The target is a HAD-superfamily hydrolase of subfamily IB (PSPase-like) from Desulfatibacillum, and the sequence shown may be one domain of it. Enzymes of this superfamily typically use a conserved aspartate in catalysis.

Target sequence: MQPEYDNIVFCDFDGTITVQETFSTMLMEMVPDKARQVLEQIYAGKATLAQGVRMLVESLPSSAYGDIIEFCEGKEIRPGFVEFLDFLDKRGVPFILVSGGLHVMAQAILGPLTKRLTGIYSLSLDLDGPNMKVLADFEEGDELMAKAKVMSMYNYKHSIAIGDGVTDLNMGLAAQTVFARASLAKYMDKHNLEYIPYQDFFEIKDHLAQMWSK

The binder is a 65-residue minibinder with three helices, and the design it starts from is this one.

Starting design: MKKRVSKDKLMEKLAKKIKEKKPNISEDERYERLLEIGGNLAWLKMVLKIYFPDFDEEEVEIVDD

Predicted complex (target, then binder):
Amino acid sequence: MQPEYDNIVFCDFDGTITVQETFSTMLMEMVPDKARQVLEQIYAGKATLAQGVRMLVESLPSSAYGDIIEFCEGKEIRPGFVEFLDFLDKRGVPFILVSGGLHVMAQAILGPLTKRLTGIYSLSLDLDGPNMKVLADFEEGDELMAKAKVMSMYNYKHSIAIGDGVTDLNMGLAAQTVFARASLAKYMDKHNLEYIPYQDFFEIKDHLAQMWSK
Amino acid sequence: MKKRVSKDKLMEKLAKKIKEKKPNISEDERYERLLEIGGNLAWLKMVLKIYFPDFDEEEVEIVDD
């Protein structure tokens, strides 16, 4: 029986913890011709977004693993992230990273900070064949990473979701508190869904500090 | 000197163009996919080239409103 957390954080990686959308940028740089072909299929309704992502990653030779790590060099972490982890640690609030991107990229960018996370849920790679194969343990429906499914694995009273993309929508809909930026915020505005805007983790920390000061 | 063009306006034109092609996806899903692209400039330029063959990324600077 899992313990029940009073509060728990579920947080996206690419474009949320990283300043840039690192996963999509990596794919565009490494397989631009394939990306064009896949995008044509997605927008023609011939492939889902999840199918497209899998096709792109699996078009990479397994030998390109080191190139992915090299791409991750120097990628900026959003200001306040470490301070946010410190803030959560002092209050016993777990931080769960949930990403539709690659585990290798989160590891390369976060380095030793990965040890400070309560859980990491992202796409893994099988490198045994000539091409990379996506291992998607939490795939469901049209989602390679069903973030709401990951959330359902935990027992909590109050969940906080932090994201930036429409792939974070189901996580946001399942959470009690949502911090959103970029396209997630735009989508939520259009549909009159409540969220808290943020630019960095200092703002998230300050908001939660006020919320929890009672 | 590159011409400065609003990202929001380009997304709007793109949404109309995709709708004209009558893809086998819902209108709400099309909007979601466009929002995802808008978060990555390189992907937005790629989709613009697909739907607007005359789009020349060397002539345009896409800016936020």
């Amino acid at each position: 029986m899992q313990p029940e957390y009073d509060n728990i954080v579920f947080c996206d990686f690419d474009g949320t913890i990283t300043v840039q959308e690192t996963f999509s940028t990596m794919l565009m740089e490494m397989v631009p011709d394939k990306a064009r072909q896949v995008l044509e299929q997605i927008y023609a309704g011939k492939a889902t977004l999840a199918q497209g992502v899998r096709m792109l990653v699996e078009s990479l030779p397994s030998s390109a693993y080191g190139d992915i790590i090299e791409f991750c060099e120097g990628k900026e972490i959003r200001p306040g992230f470490v301070e946010f982890l410190d803030f959560l640690d002092k209050r016993g609030v777990p931080f769960i990273l949930v990403s539709g991107g690659l585990h290798v990229m989160a590891q390369a960018i976060l380095g030793p900070l990965t040890k400070r996370l309560t859980g990491i849920y992202s796409l893994s790679l099988d490198l045994d064949g000539p091409n990379m194969k996506v291992l998607a343990d939490f795939e469901e429906g049209d989602e390679l990473m069903a973030k709401a499914k990951v959330m359902s694995m935990y027992n909590y009273k109050h969940s906080i979701a932090i994201g930036d993309g429409v792939t974070d929508l189901n996580m946001g809909l399942a959470a009690q508190t949502v911090f959103a930026r970029a396209s997630l915020a735009k989508y939520m505005d259009k549909h009159n869904l409540e969220y808290i805007p943020y630019q960095d983790f200092f703002e998230i920390k300050d908001h939660l500090a006020q919320m929890w000061s009672k | 000197m590159k011409k400065r063009v609003s990202k929001d306006k380009l997304m709007e034109k793109l949404a109309k163009k995709i709708k004209e092609k009558k893809p086998n996806i819902s209108e709400d899903e099309r909007y979601e996919r466009l929002l995802e692209i808008g978060g990555n400039l390189a992907w937005l330029k790629m989709v613009l080239k697909i739907y607007f063959p005359d789009f020349d990324e060397e002539e345009v600077e896409i800016v936020d409103d």

Nothing here has been tested at the bench: the structures are computed, and every effect on binding is a model's prediction.

In the starting model, helix 3 of the binder lies along a greasy stretch of the target. Binder Trp43 sits against target Ser24, Met28 and Leu39, and its side chain hydrogen-bonds to the backbone of Ser24. Met46 reaches Met28, Arg36 and Leu39, while Val47 touches Leu39 and Tyr43. Helix 2 covers a second region: Arg33 meets target Ile42 and Tyr43, and Tyr31, Glu32 and Leu35 lie near Val166, Lys186, Tyr187 and Lys190. Asp28 hydrogen-bonds to Tyr187 and His191. At the edge, Asp8 on helix 1 forms a salt bridge with Lys186, and the loop between helices 1 and 2 runs past Ala44 and Gly45. This design is the first baseline.

Trial 1 is Lys22His, in that loop. Lys22 has no lasting contact with the target. The mutation is predicted to be beneficial, and His22 enters the baseline. The new side chain rests against target Ala44, and neighboring Ile25 now reaches Ala44 too, while Pro23 lets go of it. A plausible reason is that a flat ring settles against this surface more readily than a long, charged, mobile chain.

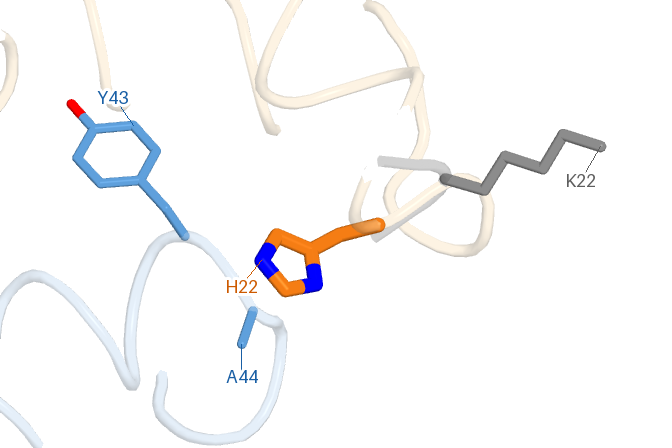
Lys22His beside target Tyr43 and Ala44, with the old side chain in gray, the new one in orange and the target's residues in blue. Each close-up shows one of several predicted models, with close polar atoms joined by dashes; only those that persist from model to model count as bonds in the text.

Trial 2 is Arg33Phe, in the middle of helix 2. Arg33 lies against target Ile42 and Tyr43, its side chain hydrogen-bonds to the backbone of Ile42 and Ala47, and its own backbone hydrogen-bonds to Tyr43. The mutation is predicted to be strongly deleterious, so the baseline keeps Arg33. The model no longer places the binder with any confidence, which leaves no new contacts to read. Perhaps the rigid aromatic ring is a poor fit in a space that a flexible chain can thread.

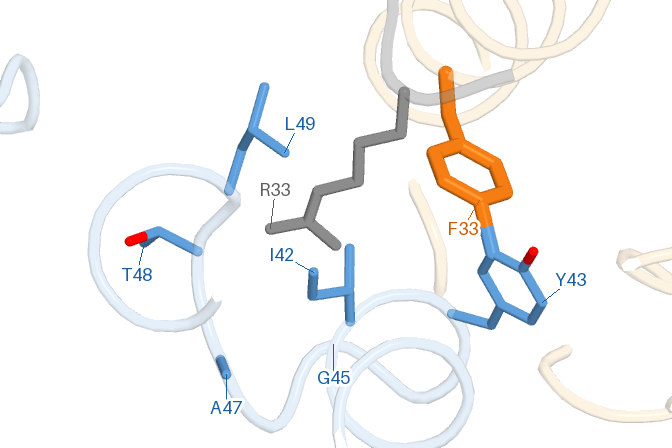
Arg33Phe near target Ile42, Tyr43, Gly45, Ala47, Thr48 and Leu49.

Trial 3 is Met46Tyr, on helix 3. Met46 is buried among target Met28, Pro32, Arg36 and Leu39. With tyrosine the design is expected to be a far weaker binder, and the baseline stands. Again the predicted complex loses its definition. The likely problem is a bulky ring with a polar hydroxyl where a slim, flexible, greasy chain had been.

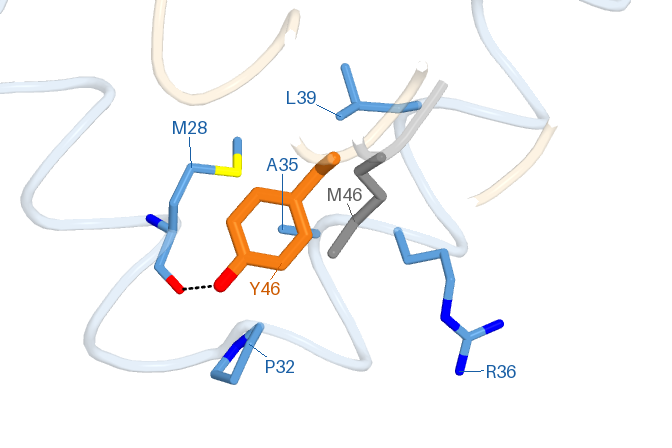
Met46Tyr among target Met28, Pro32, Ala35, Arg36 and Leu39.

Trial 4 is Trp43Phe, also on helix 3. In the current baseline Trp43 lies against target Ser24, Met28 and Leu39. The mutation is predicted to be deleterious, though the complex holds together, and Trp43 stays. Phe43 touches the same three residues, so the list of contacts does not show what is lost. Size may be the answer, since phenylalanine has less aromatic surface to bury.

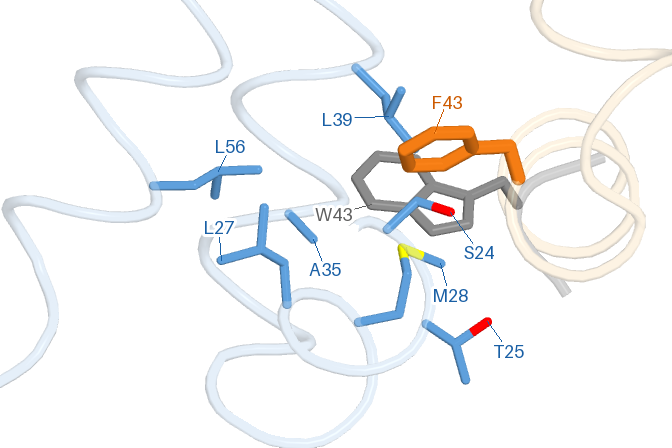
Trp43Phe facing target Ser24, Thr25, Leu27, Met28, Ala35, Leu39 and Leu56.

Trial 5 returns to position 46 with Met46Trp. The methionine's surroundings are as before: target Met28, Pro32, Arg36 and Leu39. This mutation, too, is predicted to be severely deleterious, and it is not carried forward. No dependable placement of the binder survives, so the reason has to be inferred. Tryptophan is larger still than tyrosine, and excess bulk would account for both results at this position.

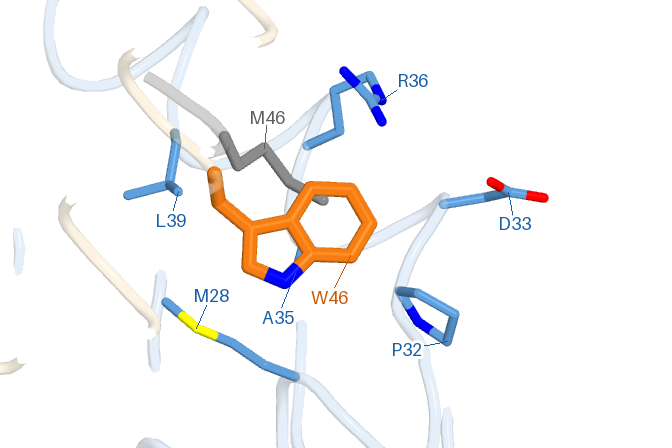
Met46Trp among target Met28, Pro32, Asp33, Ala35, Arg36 and Leu39.

Trial 6 is Ala42Trp, at the start of helix 3. Ala42 is small and only grazes target Met28. The mutant is expected to be a much weaker binder, and the baseline keeps alanine. The model cannot settle on a confident arrangement for it. The simplest inference is crowding: the helix seems to run too close to the target here for so large a side chain.

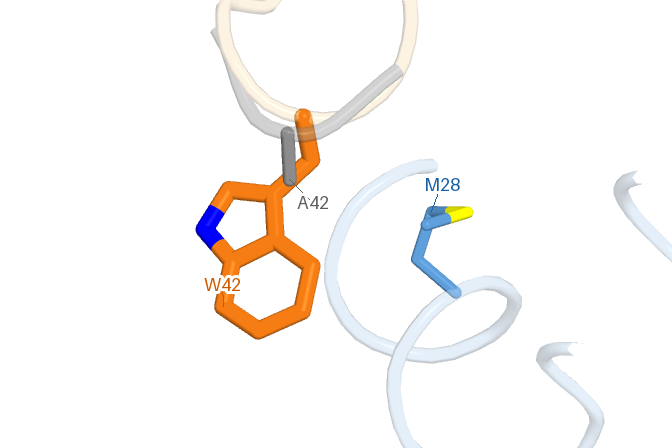
Ala42Trp next to target Met28.

Trial 7 is His22Ile, which revisits the loop. His22, carried in the baseline, rests against target Ala44. Isoleucine is predicted to be deleterious here, and His22 remains. Ile22 actually touches more of the target, meeting Tyr43, Ala44 and Gly45. In the same model, however, Ile25 loses Ala44 and Gly45, and Asp8 loses its salt bridge with Lys186. The new greasy contact may come at the expense of its neighbors, though the contacts cannot say which loss matters.

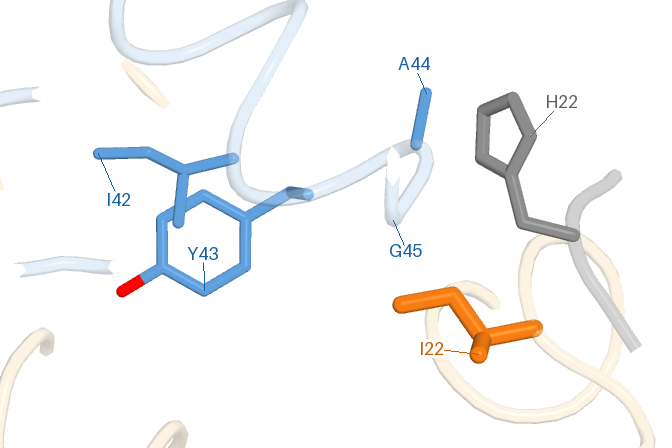
His22Ile beside target Ile42, Tyr43, Ala44 and Gly45.

Trial 8 is Val47Ser, on helix 3. Val47 sits against target Leu39 and Tyr43. The mutation is predicted to be beneficial, and Ser47 joins the baseline. Serine gives up Leu39 but keeps Tyr43 and adds a hydrogen bond to it. Elsewhere, Ile37 gains Ile42, Asn40 gains a hydrogen bond to Glu21 and Ala42 gains Thr25, while Ile25, Glu32 and the backbone of Arg33 each lose a contact. A small polar group that can pair with the tyrosine is a reasonable explanation, but the shifts around it may contribute.

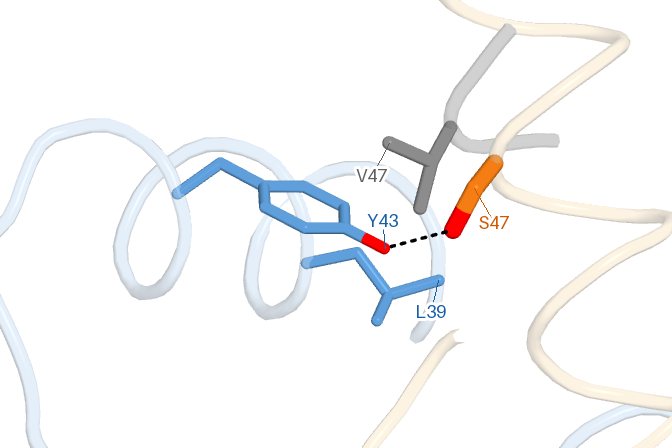
Val47Ser facing target Leu39 and Tyr43.

Trial 9 is Glu36Lys, on helix 2. Glu36 lies against target Leu49 and Val166. Reversing its charge is predicted to be neutral, and the baseline keeps glutamate. Lys36 touches the same two residues. Both partners are uncharged, which fits a position where the sign of the charge counts for little.

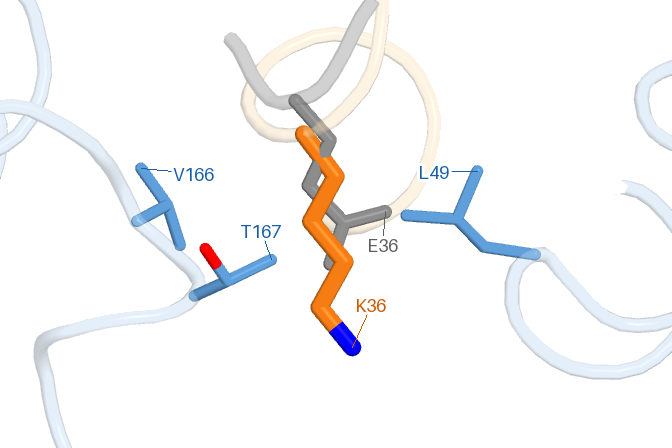
Glu36Lys near target Leu49, Val166 and Thr167.

Trial 10 is Asp8Glu, on helix 1. Asp8 forms the salt bridge with target Lys186. The longer acid is expected to bind about as well as the baseline, which does not change. Glu8 keeps the charge but makes only marginal contact with Lys186. The salt bridge may be worth little if it lies exposed at the edge of the interface.

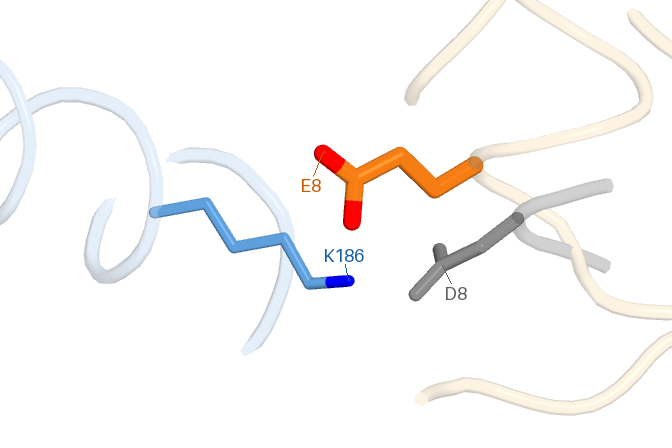
Asp8Glu opposite target Lys186.

Trial 11 is Asp8Gln, which removes the charge from that same residue and its salt bridge with Lys186. The predicted effect is again neutral, and Asp8 stays. Gln8 has no lasting contact with the target at all. This fits the previous trial: the pairing with Lys186 appears to add little to predicted affinity.

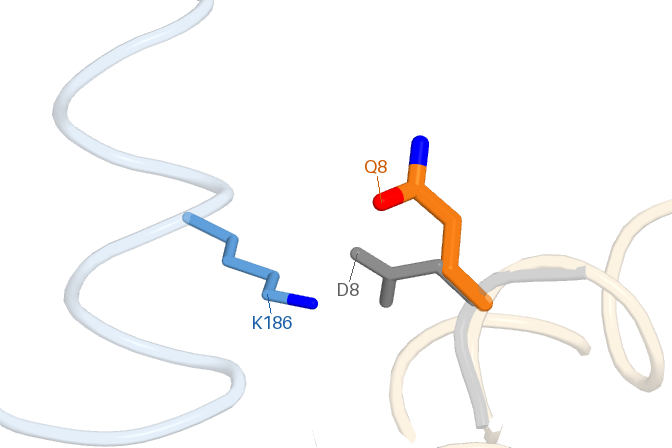
Asp8Gln opposite target Lys186.

Trial 12 is Glu32Lys, on helix 2. In the current baseline Glu32 has only a slight contact with target Tyr187. The lysine design is predicted to be a stronger binder, and Lys32 is carried forward. It lies against both Val166 and Tyr187. Nearby, Asp28 regains hydrogen bonds to Tyr187 and His191, and Tyr31 meets Tyr187, while Trp43 loses a hydrogen bond to Ser24 and its contact with Leu49. Charge alone would not suggest this gain, because the target has lysines close by. The long carbon chain of lysine, lying along Val166 and Tyr187, is a likelier source.

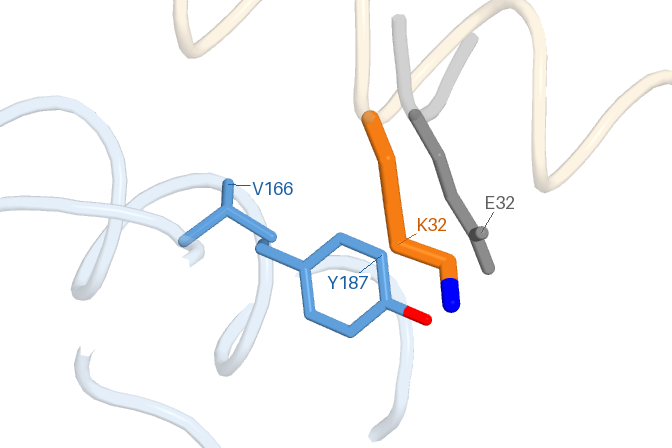
Glu32Lys against target Val166 and Tyr187.

Trial 13 is Arg33Ile, on helix 2. Arg33 now touches only target Ile42, with a side-chain hydrogen bond to that residue's backbone. The mutation is predicted to be beneficial, and Ile33 becomes part of the baseline. It gives up the hydrogen bond and lies against both Ile42 and Tyr43. A compact greasy side chain seems to suit these neighbors, whereas the larger, flat ring of phenylalanine did not.

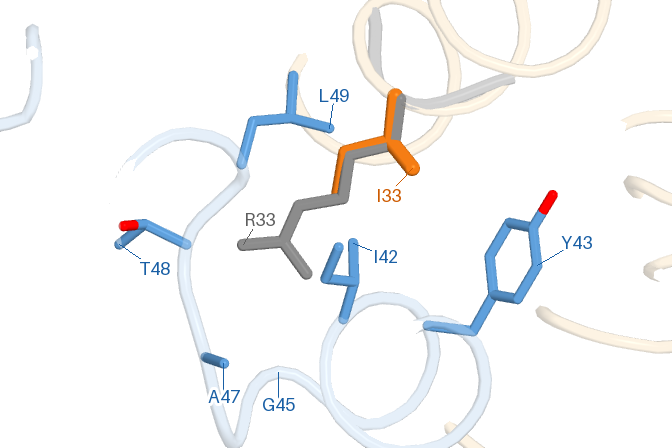
Arg33Ile near target Ile42, Tyr43, Gly45, Ala47, Thr48 and Leu49.

Trial 14 is Gly39Arg, at the end of helix 2. Gly39 has no side chain to offer and just brushes target Ser183. The mutation is predicted to be neutral, so glycine stays. That is notable, because Arg39 forms salt bridges with Glu21 and Asp164, hydrogen-bonds to the backbone of Asp14 and touches Gly165 and Ser183. The contacts do not explain the lack of gain; the cost of pinning down a long, solvated chain may cancel the benefit.

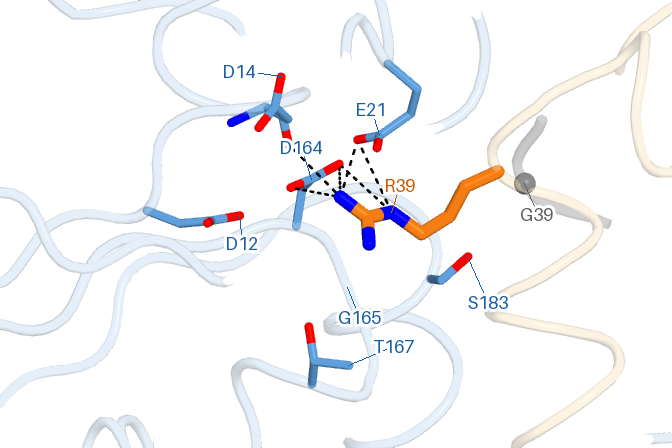
Gly39Arg among target Asp12, Asp14, Glu21, Asp164, Gly165, Thr167 and Ser183.

Trial 15 is Tyr31Glu, on helix 2. Tyr31 lies against target Tyr187 and Lys190. The mutant is expected to bind about as well as the baseline, which keeps tyrosine. Glu31 holds both contacts and adds a salt bridge with Lys190 and a hydrogen bond to His191. Meanwhile Asp28 loses its own hydrogen bond to His191 and its contact with Tyr187, so the acid may largely replace one interaction with another.

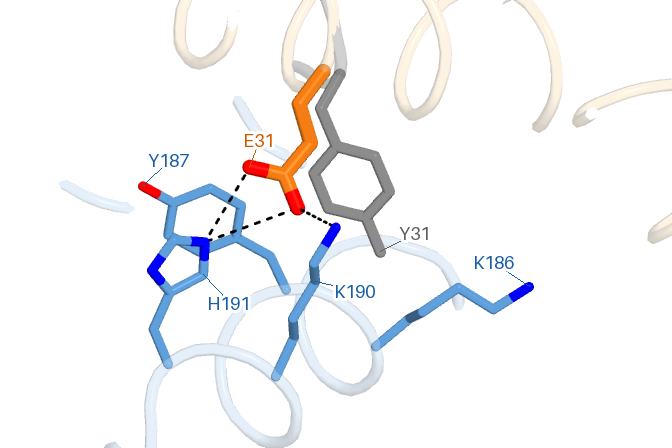
Tyr31Glu near target Lys186, Tyr187, Lys190 and His191.

The best design is therefore the baseline left by trial 13, which carries Lys22His, Glu32Lys, Arg33Ile and Val47Ser. It is predicted to be a far stronger binder than the starting design, and its modelled interface is confident.

Final design: MKKRVSKDKLMEKLAKKIKEKHPNISEDERYKILLEIGGNLAWLKMSLKIYFPDFDEEEVEIVDD

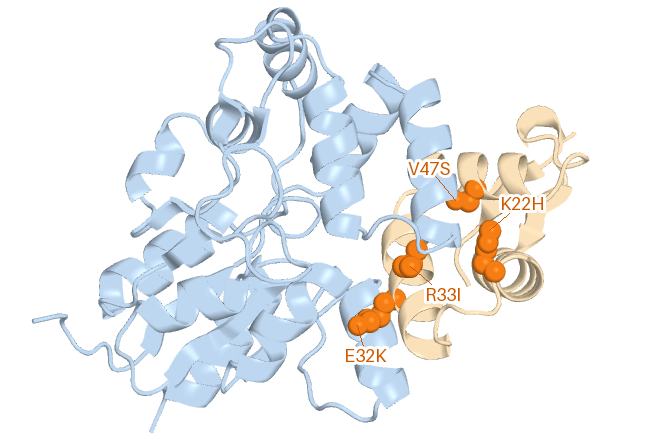
The whole final complex, with the target in pale blue, the binder in pale orange and the side chains that differ from the start as orange spheres.

What this target wants, as far as the predictions go, is a closely fitted greasy core with selective polar contacts around it. On helix 3, position 43 favors the full size of tryptophan against Ser24, Met28 and Leu39. Position 46 favors a slim, flexible methionine, and both aromatics tried there fail badly. Position 42 should stay small, at least to the extent of avoiding tryptophan. Position 47, facing Tyr43, favors serine over valine.

On helix 2, position 33 favors compact, greasy isoleucine beside Ile42 and Tyr43, accepts arginine less well and does not tolerate phenylalanine. Position 32 favors lysine over glutamate, probably for its reach along Val166 and Tyr187. In the loop, position 22 favors histidine over both lysine and isoleucine, although the reason is less clear.

Added charge pairs deserve little faith here. Losing the one at position 8 costs nothing in the predictions, and gaining them at positions 31 and 39 brings no improvement. Position 36 accepts either charge. Asn40, which hydrogen-bonds to Ser24 and Thr25, and Ile50, which lies against Arg36, Leu39 and Glu40, look important in the final model, but no mutation tests them. The predictions favor keeping the core, avoiding bulky aromatics at 33, 42 and 46, and judging a mutation by how its neighbors respond as well as by the contacts it adds.